# Fitting a nanobody to an acidic face of arsenate reductase

This site on arsenate reductase posed a problem of mixed chemistry. Leucine, isoleucine and phenylalanine side chains lay among glutamates, aspartates and a few lysines, on helices and adjoining loops. A binder had to cover the nonpolar surface while leaving the charged groups either water or a polar partner.

Here the binder was a 121-residue nanobody. All structures and changes in binding described below were computed, and none was measured. Each design applied one or more swaps to the parent, the best design so far. Numbering is sequential along each chain and follows no antibody scheme.

Target sequence: MDTIIIYHNPHCSKSRASLALLEENEVKPKIIYYLETPPEVAELKSLLQKLDMNIRDILRKSENEYEELGLDNDSLSDDILFDFVSKHPKLLQRPIVVRGDKAVIGRPPENVLSLLGD

Starting nanobody: EVQLVESGGGTVQPGGSLRLSCEVSGTISSINRMGWDRQAPGKQRELVATILSDGTKLYADSVKGRFAISRDKDKNTVYLEMNNLKPEDTAVYYCDVFVRLARTGRFTHSWGQGTQVTVSS

Computed backbone of the complex, before any changes:
């Protein structure tokens, strides 16, 4: 039985709604407060593989740090971007919810329900 | 509005070392990121190393442990110390800065003219 993990920001309404949906379905996920304990590069790569997404798909382009660090630049390789996000976790889209080898972004929060069942 | 003066390129044998420097001047309110890109023939330009305003240093995987970036805030100068150079490091190296312009408050990305680094036996 795979433990469900949520990369959570309690100040984000969609992150709170995603957690609430899991709890309503009697799931007690492991909660990672990623702004306090930022994921390292290896963990980010694992998350993207499970999401079937690229690093730029999970960048919050509306975040001030995105503009201030000049991240809209094609010369920045994915390897560099992983380092940026790991050191600046506000750049990470949230919530990310993981079960085994699959993950979703809880936007809309109902996406987390796709991990439930079987 | 931004001027970049690069120096330090040249030809060395494999295993050799070079030090690049880039002095940044102009009507700038802040330098948010400084660094070095390179472009080898037939390849895309890639960021090699960068230093952020808070002192954070980031490197491409291909150069970690061999290259070291540093800056002198008093001179607005960024340095790249390149050690244990390999033939695959042969490229034009561009100083790369991301700055906030003093007159407009807007951010701009600027590259230098580039300096050739050649590593050959």
């Amino acid at each position: 039985m795979d433990t469900i993990i949520i990369y959570h920001n309690p100040h984000c309404s969609k992150s709170r709604a995603s957690l609430a949906l899991l709890e309503e379905n009697e799931v007690k996920p492991k909660i990672i407060y990623y702004l306090e304990t930022p994921p390292e590069v290896a963990e980010l790569k694992s998350l993207l593989q499970k999401l079937d997404m690229n690093i730029r798909d999970i960048l919050r382009k509306s975040e001030n740090e995105y503009e201030e660090l000049g991240l809209d630049n094609d010369s920045l390789s994915d390897d560099i971007l992983f380092d940026f996000v790991s050191k600046h976790p506000k750049l990470l889209q949230r919530p990310i919810v993981v079960r085994g080898d699959k993950a979703v972004i809880g936007r809309p929060p109902e996406n987390v329900l796709s991990l439930l069942g079987d | 509005e931004v001027q970049l003066v690069e120096s330090g390129g040249g030809t060395v044998q494999p295993g050799g070392s070079l030090r690049l420097s880039c002095e940044v001047s102009g009507t700038i309110s802040s330098i948010n990121r400084m660094g070095w890109d390179r472009q080898a023939p037939g390849k895309q330009r890639e960021l090699v190393a960068t230093i952020l305003s808070d002192g954070t240093k980031l490197y491409a995987d291909s150069v970690k442990g061999r290259f070291a970036i540093s800056r002198d805030k008093d001179k607005n100068t960024v340095y790249l110390e390149m050690n244990n150079l390999k033939p695959e490091d042969t490229a034009v190296y561009y100083c790369d800065v991301f700055v906030r312009l003093a007159r407009t408050g807007r951010f701009t990305h600027s590259w230098g003219q580039g300096t050739q680094v050649t590593v050959s036996s």

At the start, the nanobody's CDR1 and CDR3 loops met the target between E67 and N73. CDR2 lay against target L69, D83, F84 and K87, while framework residues reached the stretch from S75 to D83.

## 1. Y59W and F107Y

The first design enlarged two aromatic side chains. Y59 in CDR2 grazed target I80 and D83, and F107 in CDR3 rested against target E67 and E68.

Predicted binding was weaker, so the starting nanobody remained the parent. The variant could not be placed reliably on the target, leaving no contacts to explain the decline.

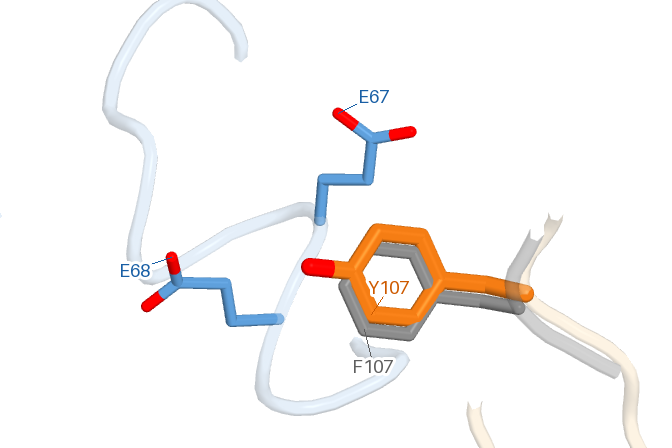
F107Y beside target E67 and E68, with the old side chain gray, the new one orange and target residues blue. These views use one predicted model apiece and draw its polar contacts as dashes; only those that persist from model to model count as bonds in the text.

## 2. F107L

Leucine replaced the binder's F107, removing the ring that lay against target E67 and E68.

Computed binding went up, and this design became the parent. L107 still touched both glutamates, while target E68 gained a hydrogen bond from binder N32 and a salt bridge from binder R100. The smaller side chain may have let those polar partners approach.

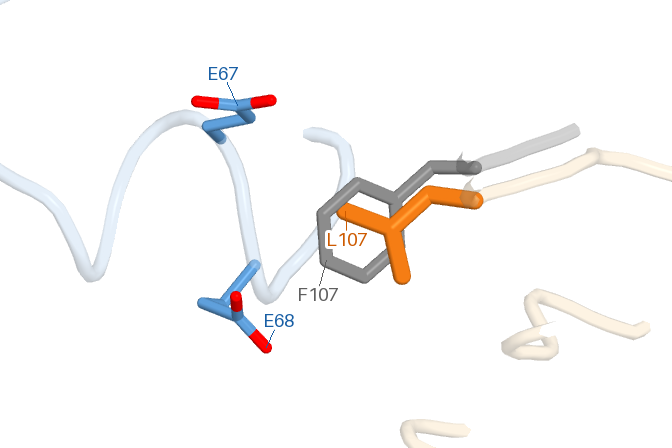
F107L with target E67 and E68.

## 3. L58W and Y59V

In CDR2, tryptophan replaced L58, which sat against target D83, F84 and K87. Valine replaced Y59, which only brushed target I80 and D83.

The pair ranked lower and was dropped. No dependable pose emerged. Tryptophan may have been too bulky against the target helix, but its effect could not be separated from the valine's.

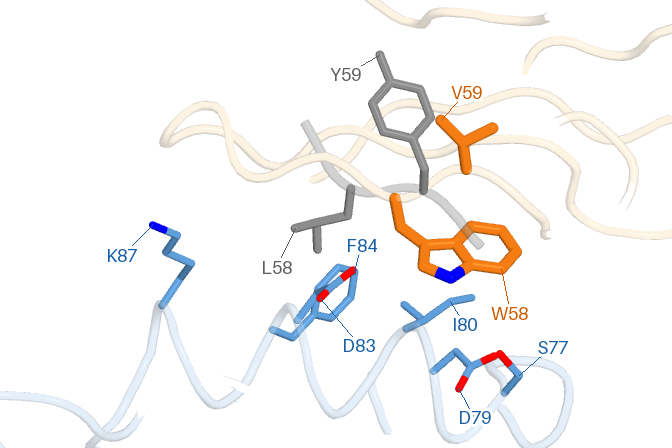
L58W and Y59V near target I80, D83, F84 and K87.

## 4. R33N and F98L

R33 in CDR1 hydrogen-bonded to the backbone of target L69 and G70, and F98 in CDR3 covered target E68 through G70. Both received smaller side chains.

The result was a poorer predicted binder, and the parent stayed. Its placement was uncertain. Asparagine lacks arginine's reach and leucine lacks a broad ring, so either might have loosened the hold on this segment.

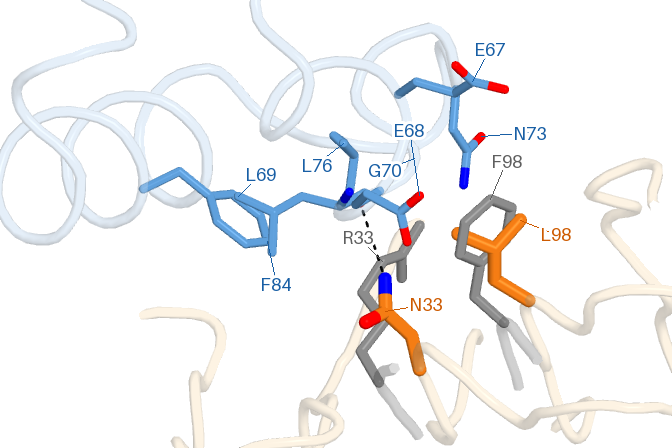
F98L and R33N around target E68, L69 and G70.

## 5. F98I

Binder F98 changed alone, putting isoleucine in place of the ring over target E68, L69 and G70.

Computed binding was about the same, and the parent kept F98. I98 touched only target L69. Binder N32 lost a hydrogen bond to target E68, and binder R33 lost its bond to the G70 backbone. The contacts did not explain why these losses cost so little.

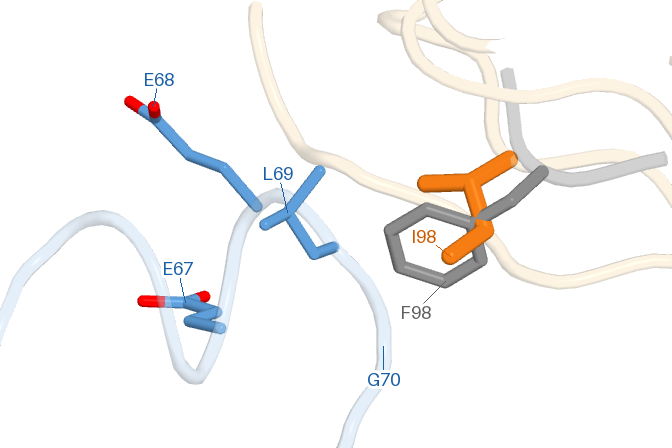
F98I with target E67, E68, L69 and G70.

## 6. L52M and Y59F

L52 in CDR2, nestled against target L69, F84 and H88, became methionine. Binder Y59, at the edge of target I80 and D83, lost its hydroxyl.

This design ranked below the parent and was set aside. M52 retained target L69 and F84 but not H88, and F59 merely grazed I80. Ordering a flexible methionine may have carried a cost, though the missing hydroxyl could also have mattered.

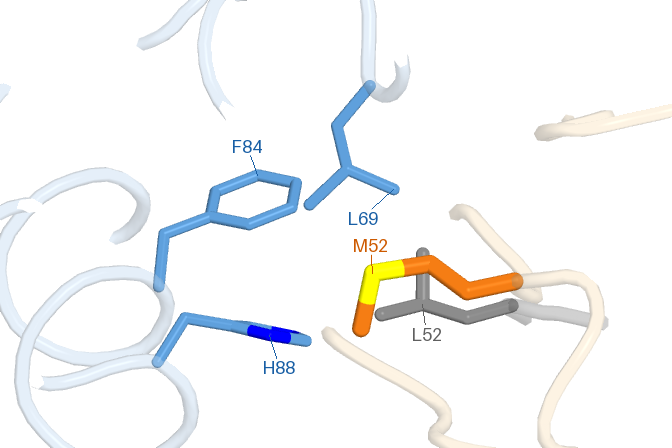
L52M beside target L69, F84 and H88.

## 7. K57I and L107F

Isoleucine replaced K57 in CDR2, which scarcely reached target K87. Binder L107, against target E67 and E68, reverted to phenylalanine.

Computed binding fell sharply, and neither swap was kept. There was no trustworthy pose. Undoing the favorable swap of design 2 probably contributed, while the share due to K57I remained unknown.

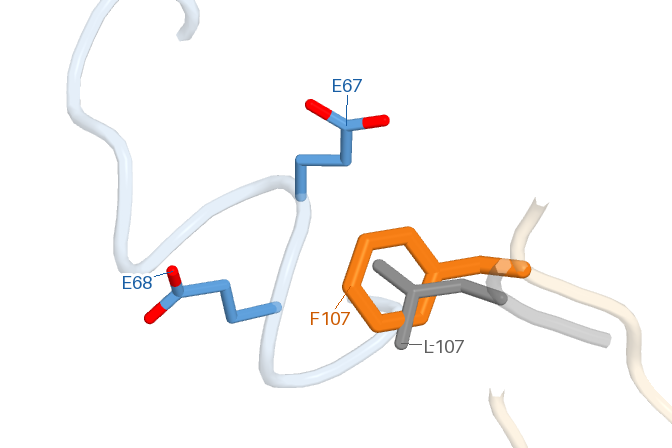
L107F next to target E67 and E68.

## 8. N32E, L52I and H109L

Each CDR received a swap. Binder N32 hydrogen-bonded to target E68, including its backbone; L52 contacted target L69, F84 and H88; and H109 hydrogen-bonded to target N73.

Predicted binding was far weaker, leaving the parent in place. The complex could not be modelled with confidence. A glutamate facing target E68 would be expected to repel it, and leucine's side chain cannot hydrogen-bond, but no single cause was isolated.

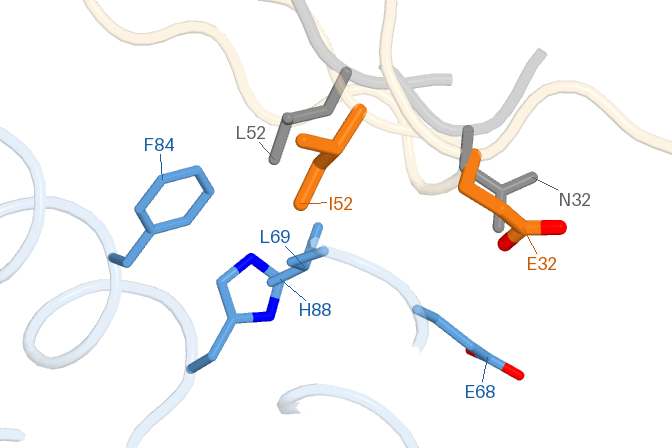
L52I and N32E with target E68, L69, F84 and H88.

## 9. L52S and F98H

Two nonpolar binder residues became polar. L52 had lain against target L69, F84 and H88, and F98 against target E68, L69 and G70.

The design ranked far lower and was discarded. With no reliable pose, the reason could only be inferred: changing both residues may have removed too much nonpolar cover from target L69.

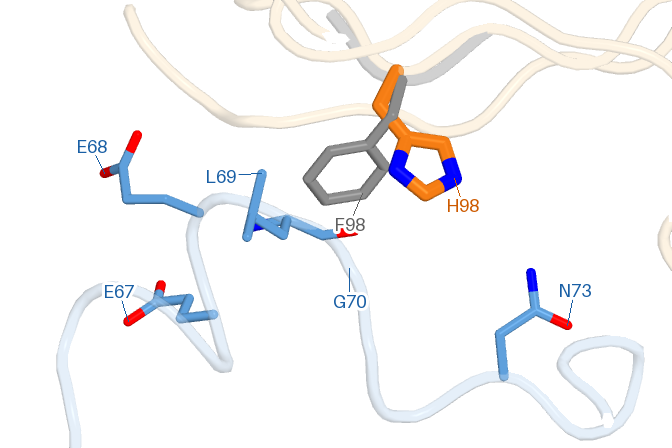
F98H laid onto the parent's pose, with target E67 through G70 and N73.

## 10. L58I

Binder L58, against target D83, F84 and K87, became its isomer isoleucine, which branches closer to the backbone.

Predicted binding was stronger, and I58 passed into the new parent. It contacted target I80, D83 and F84. Binder T50 also came against F84, and framework A60 against I80. Since size and hydrophobicity hardly changed, shape probably let this part of the nanobody settle more closely on the helix.

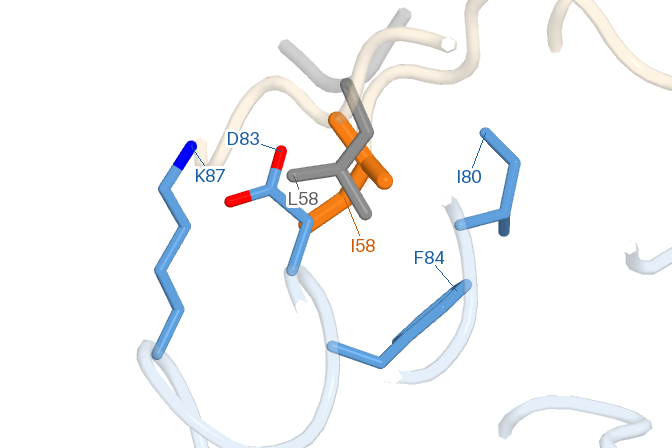
L58I with target I80, D83, F84 and K87.

## 11. L52T and Y59R

Threonine replaced binder L52, which touched target L69, F84 and H88. Arginine replaced binder Y59, whose backbone by now hydrogen-bonded to target D83.

The pair ranked higher, and both swaps were carried forward. T52 touched only target L69, binder T56 picked up H88, and R59 preserved the backbone bond. A smaller residue at 52 may have let CDR2 shift, or arginine may have suited the acidic surroundings. Neither swap could claim the gain alone.

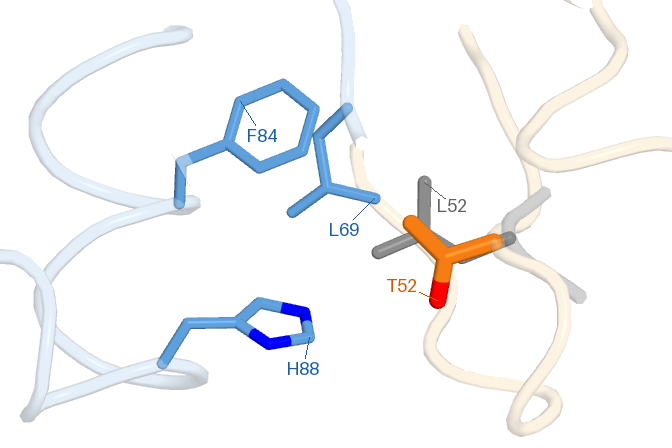
L52T near target L69, F84 and H88.

## 12. I58L and L107Y

Binder I58, on target I80, D83 and F84, returned to leucine. Binder L107, on target E67 and E68, became tyrosine.

This was a much poorer predicted binder, so the parent stood. Both positions kept their partners, and L58 added target K87. Elsewhere, however, binder N32 lost a hydrogen bond to E68, T56 left target H88, and A60 left target I80. The swaps seemed to fit locally at their neighbors' expense.

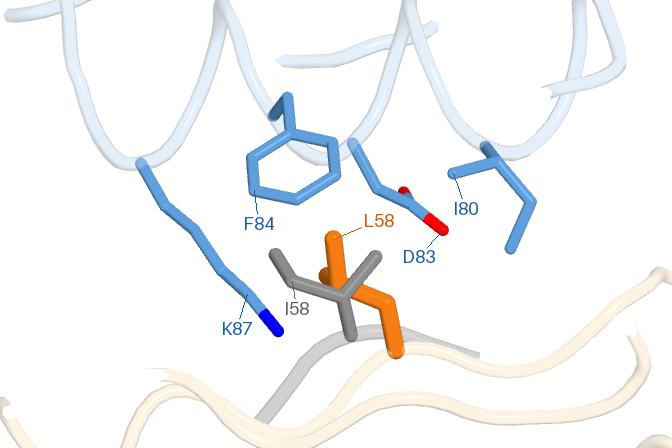
I58L beside target I80, D83, F84 and K87.

## 13. I58M and R59Y

Unbranched methionine replaced binder I58, which contacted target I80, D83 and F84. Binder R59, bonded through its backbone to D83, reverted to tyrosine.

Computed binding went down steeply, and the parent was retained. M58 and binder A60 both lost target I80, Y59 lacked the backbone bond, and T56 lost target H88. Binder R33 did gain contact with F84. Methionine may have seated the strand less well than isoleucine, although the tyrosine clouded that reading.

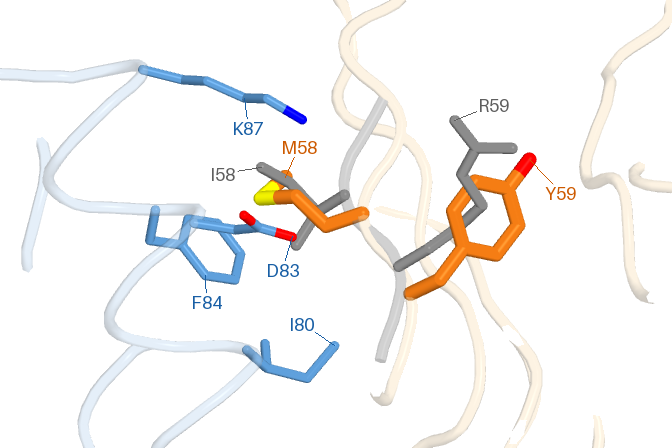
I58M and R59Y with target I80, D83, F84 and K87.

## 14. D54E, F98Y and L107E

D54 in CDR2, barely in reach of target H88, was lengthened. Binder F98, over target E68 through G70, gained a hydroxyl, and L107, against target E67 and E68, became acidic.

The design ranked far below the parent and was not kept. It had no convincing pose. Repulsion between binder E107 and the two target glutamates was a plausible cause, though the other swaps may have contributed.

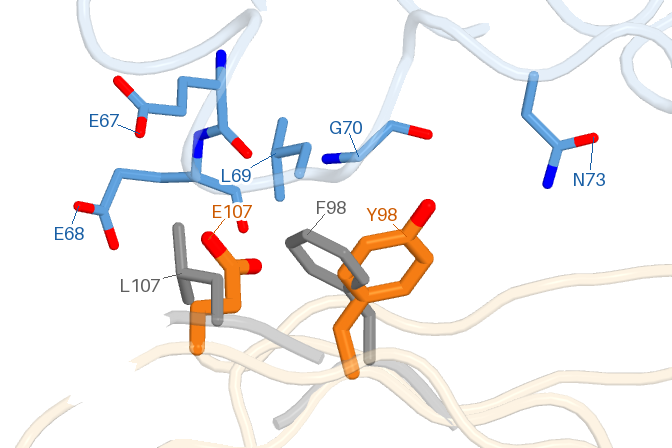
F98Y and L107E laid onto the parent's pose, near target E67 through G70 and N73.

## 15. H109S

Serine replaced H109 in CDR3, shortening a side chain that hydrogen-bonded to target N73.

Predicted binding was essentially unchanged, and the parent kept its histidine. S109 made no lasting contact with the target. The bond to N73 apparently added little, perhaps because water could satisfy the same groups.

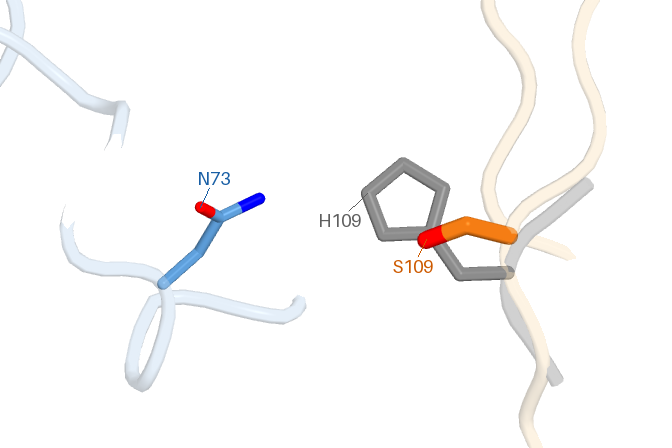
H109S with target N73.

## 16. K57A, R59Y and H109N

Two positive charges left CDR2, where the backbones of K57 and R59 hydrogen-bonded to target K87 and D83, respectively. Binder H109, bonded to target N73, became asparagine.

Computed binding rose, and all three swaps entered the parent. Both backbone bonds survived, while N109 only brushed N73. Framework D61 and K64 gained salt bridges to target K45 and D83, respectively. Binder L47 lost its backbone bond to target S75, and L107 lost contact with target E68. The salt bridges may have outweighed these losses, but the responsible swap was not isolated.

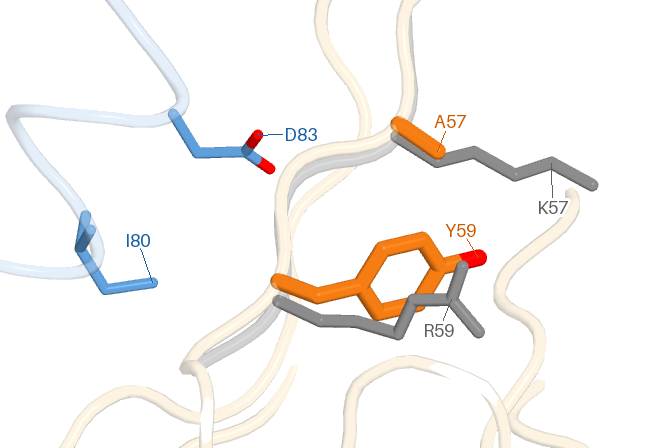
R59Y and K57A with target I80 and D83.

## 17. D54N, F98Y and R100V

Binder D54, skimming target H88, lost its charge. F98, lying over target E68 through G70, became tyrosine, and valine replaced R100, the CDR3 salt-bridge partner of E68.

Predicted binding was much weaker, so the parent stayed. The variant's position was unresolved. Valine could not supply the salt bridge, and F98Y had now appeared in two steep declines, making both swaps suspects.

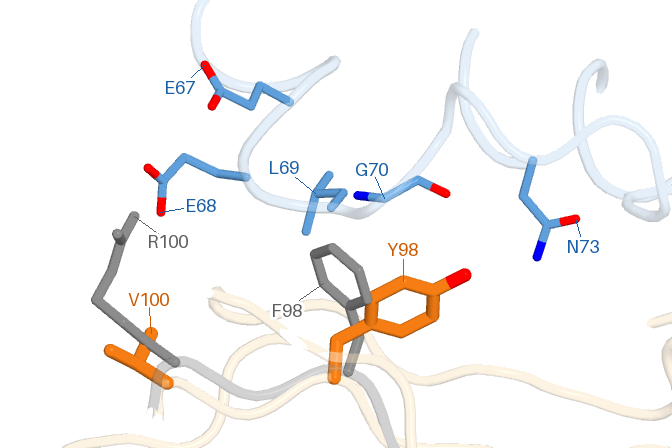
F98Y and R100V laid onto the parent's pose, with target E67 through G70 and N73.

## 18. A57V

Valine added two methyl groups to binder A57, whose backbone hydrogen-bonded to target K87.

The design ranked lower, and alanine was retained. V57 kept its bond, but binder I58 lost target K87, Y59 lost its backbone bond to target D83, and A60 left target I80. Hydrogen bonds gained from binder L47 and T56 to target S75 and H88 did not compensate, nor did L107's return to target E68. Branching near the backbone may have displaced the adjoining strand.

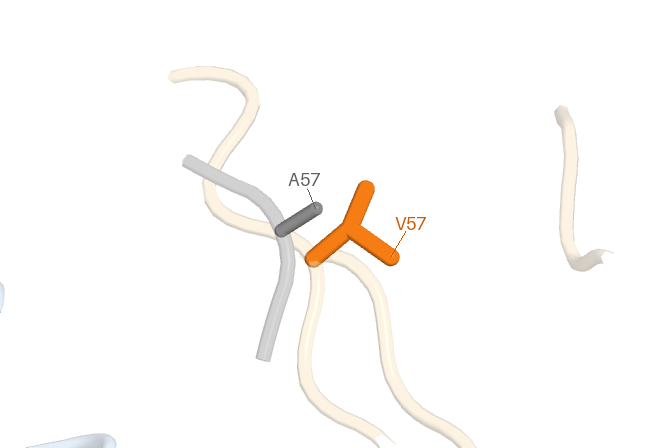
Close-up of the binder's A57V swap.

## What this target wants from a binder

Design 16 was the best overall. It ranked far above the start, had a confidently predicted interface, and carried L52T, K57A, L58I, F107L and H109N.

Final nanobody: EVQLVESGGGTVQPGGSLRLSCEVSGTISSINRMGWDRQAPGKQRELVATITSDGTAIYADSVKGRFAISRDKDKNTVYLEMNNLKPEDTAVYYCDVFVRLARTGRLTNSWGQGTQVTVSS

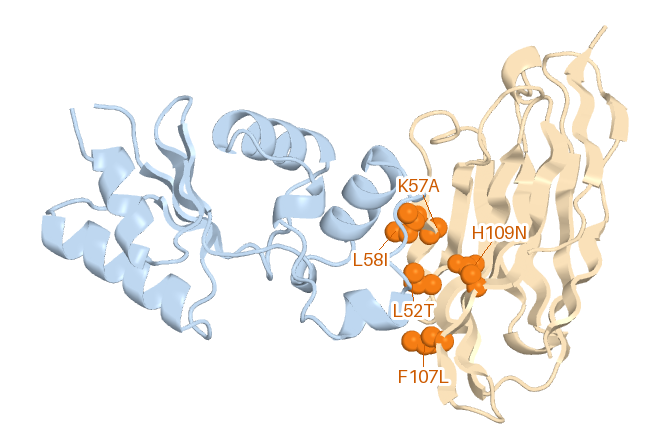
The final complex, with the target pale blue, the binder pale orange and side chains that differ from the start as orange spheres.

Along the target helix bearing I80 and F84, the predictions favored isoleucine at binder position 58, supported by L47, T50 and A60. Binder positions 57 and 59 hydrogen-bonded through their backbones. Alanine was preferred to valine at 57, while both tyrosine and arginine appeared in improved designs at 59. Framework D61 and K64 supplied opposite charges for target K45 and D83.

Around target E67 through G70, the predictions favored leucine over phenylalanine at binder position 107, with N32, R33 and R100 as polar partners. Binder T52 and F98 covered target L69, although isoleucine served about as well at 98. Position 109 did not need its hydrogen bond.

The predictions argued against acidic residues facing the target's glutamates, polar rings at binder position 98, aromatics at 107, and tryptophan or methionine at 58. Most of these warnings came from combined swaps and were therefore tentative. The clearest computed gains came from single changes in nonpolar shape that brought neighboring residues into contact.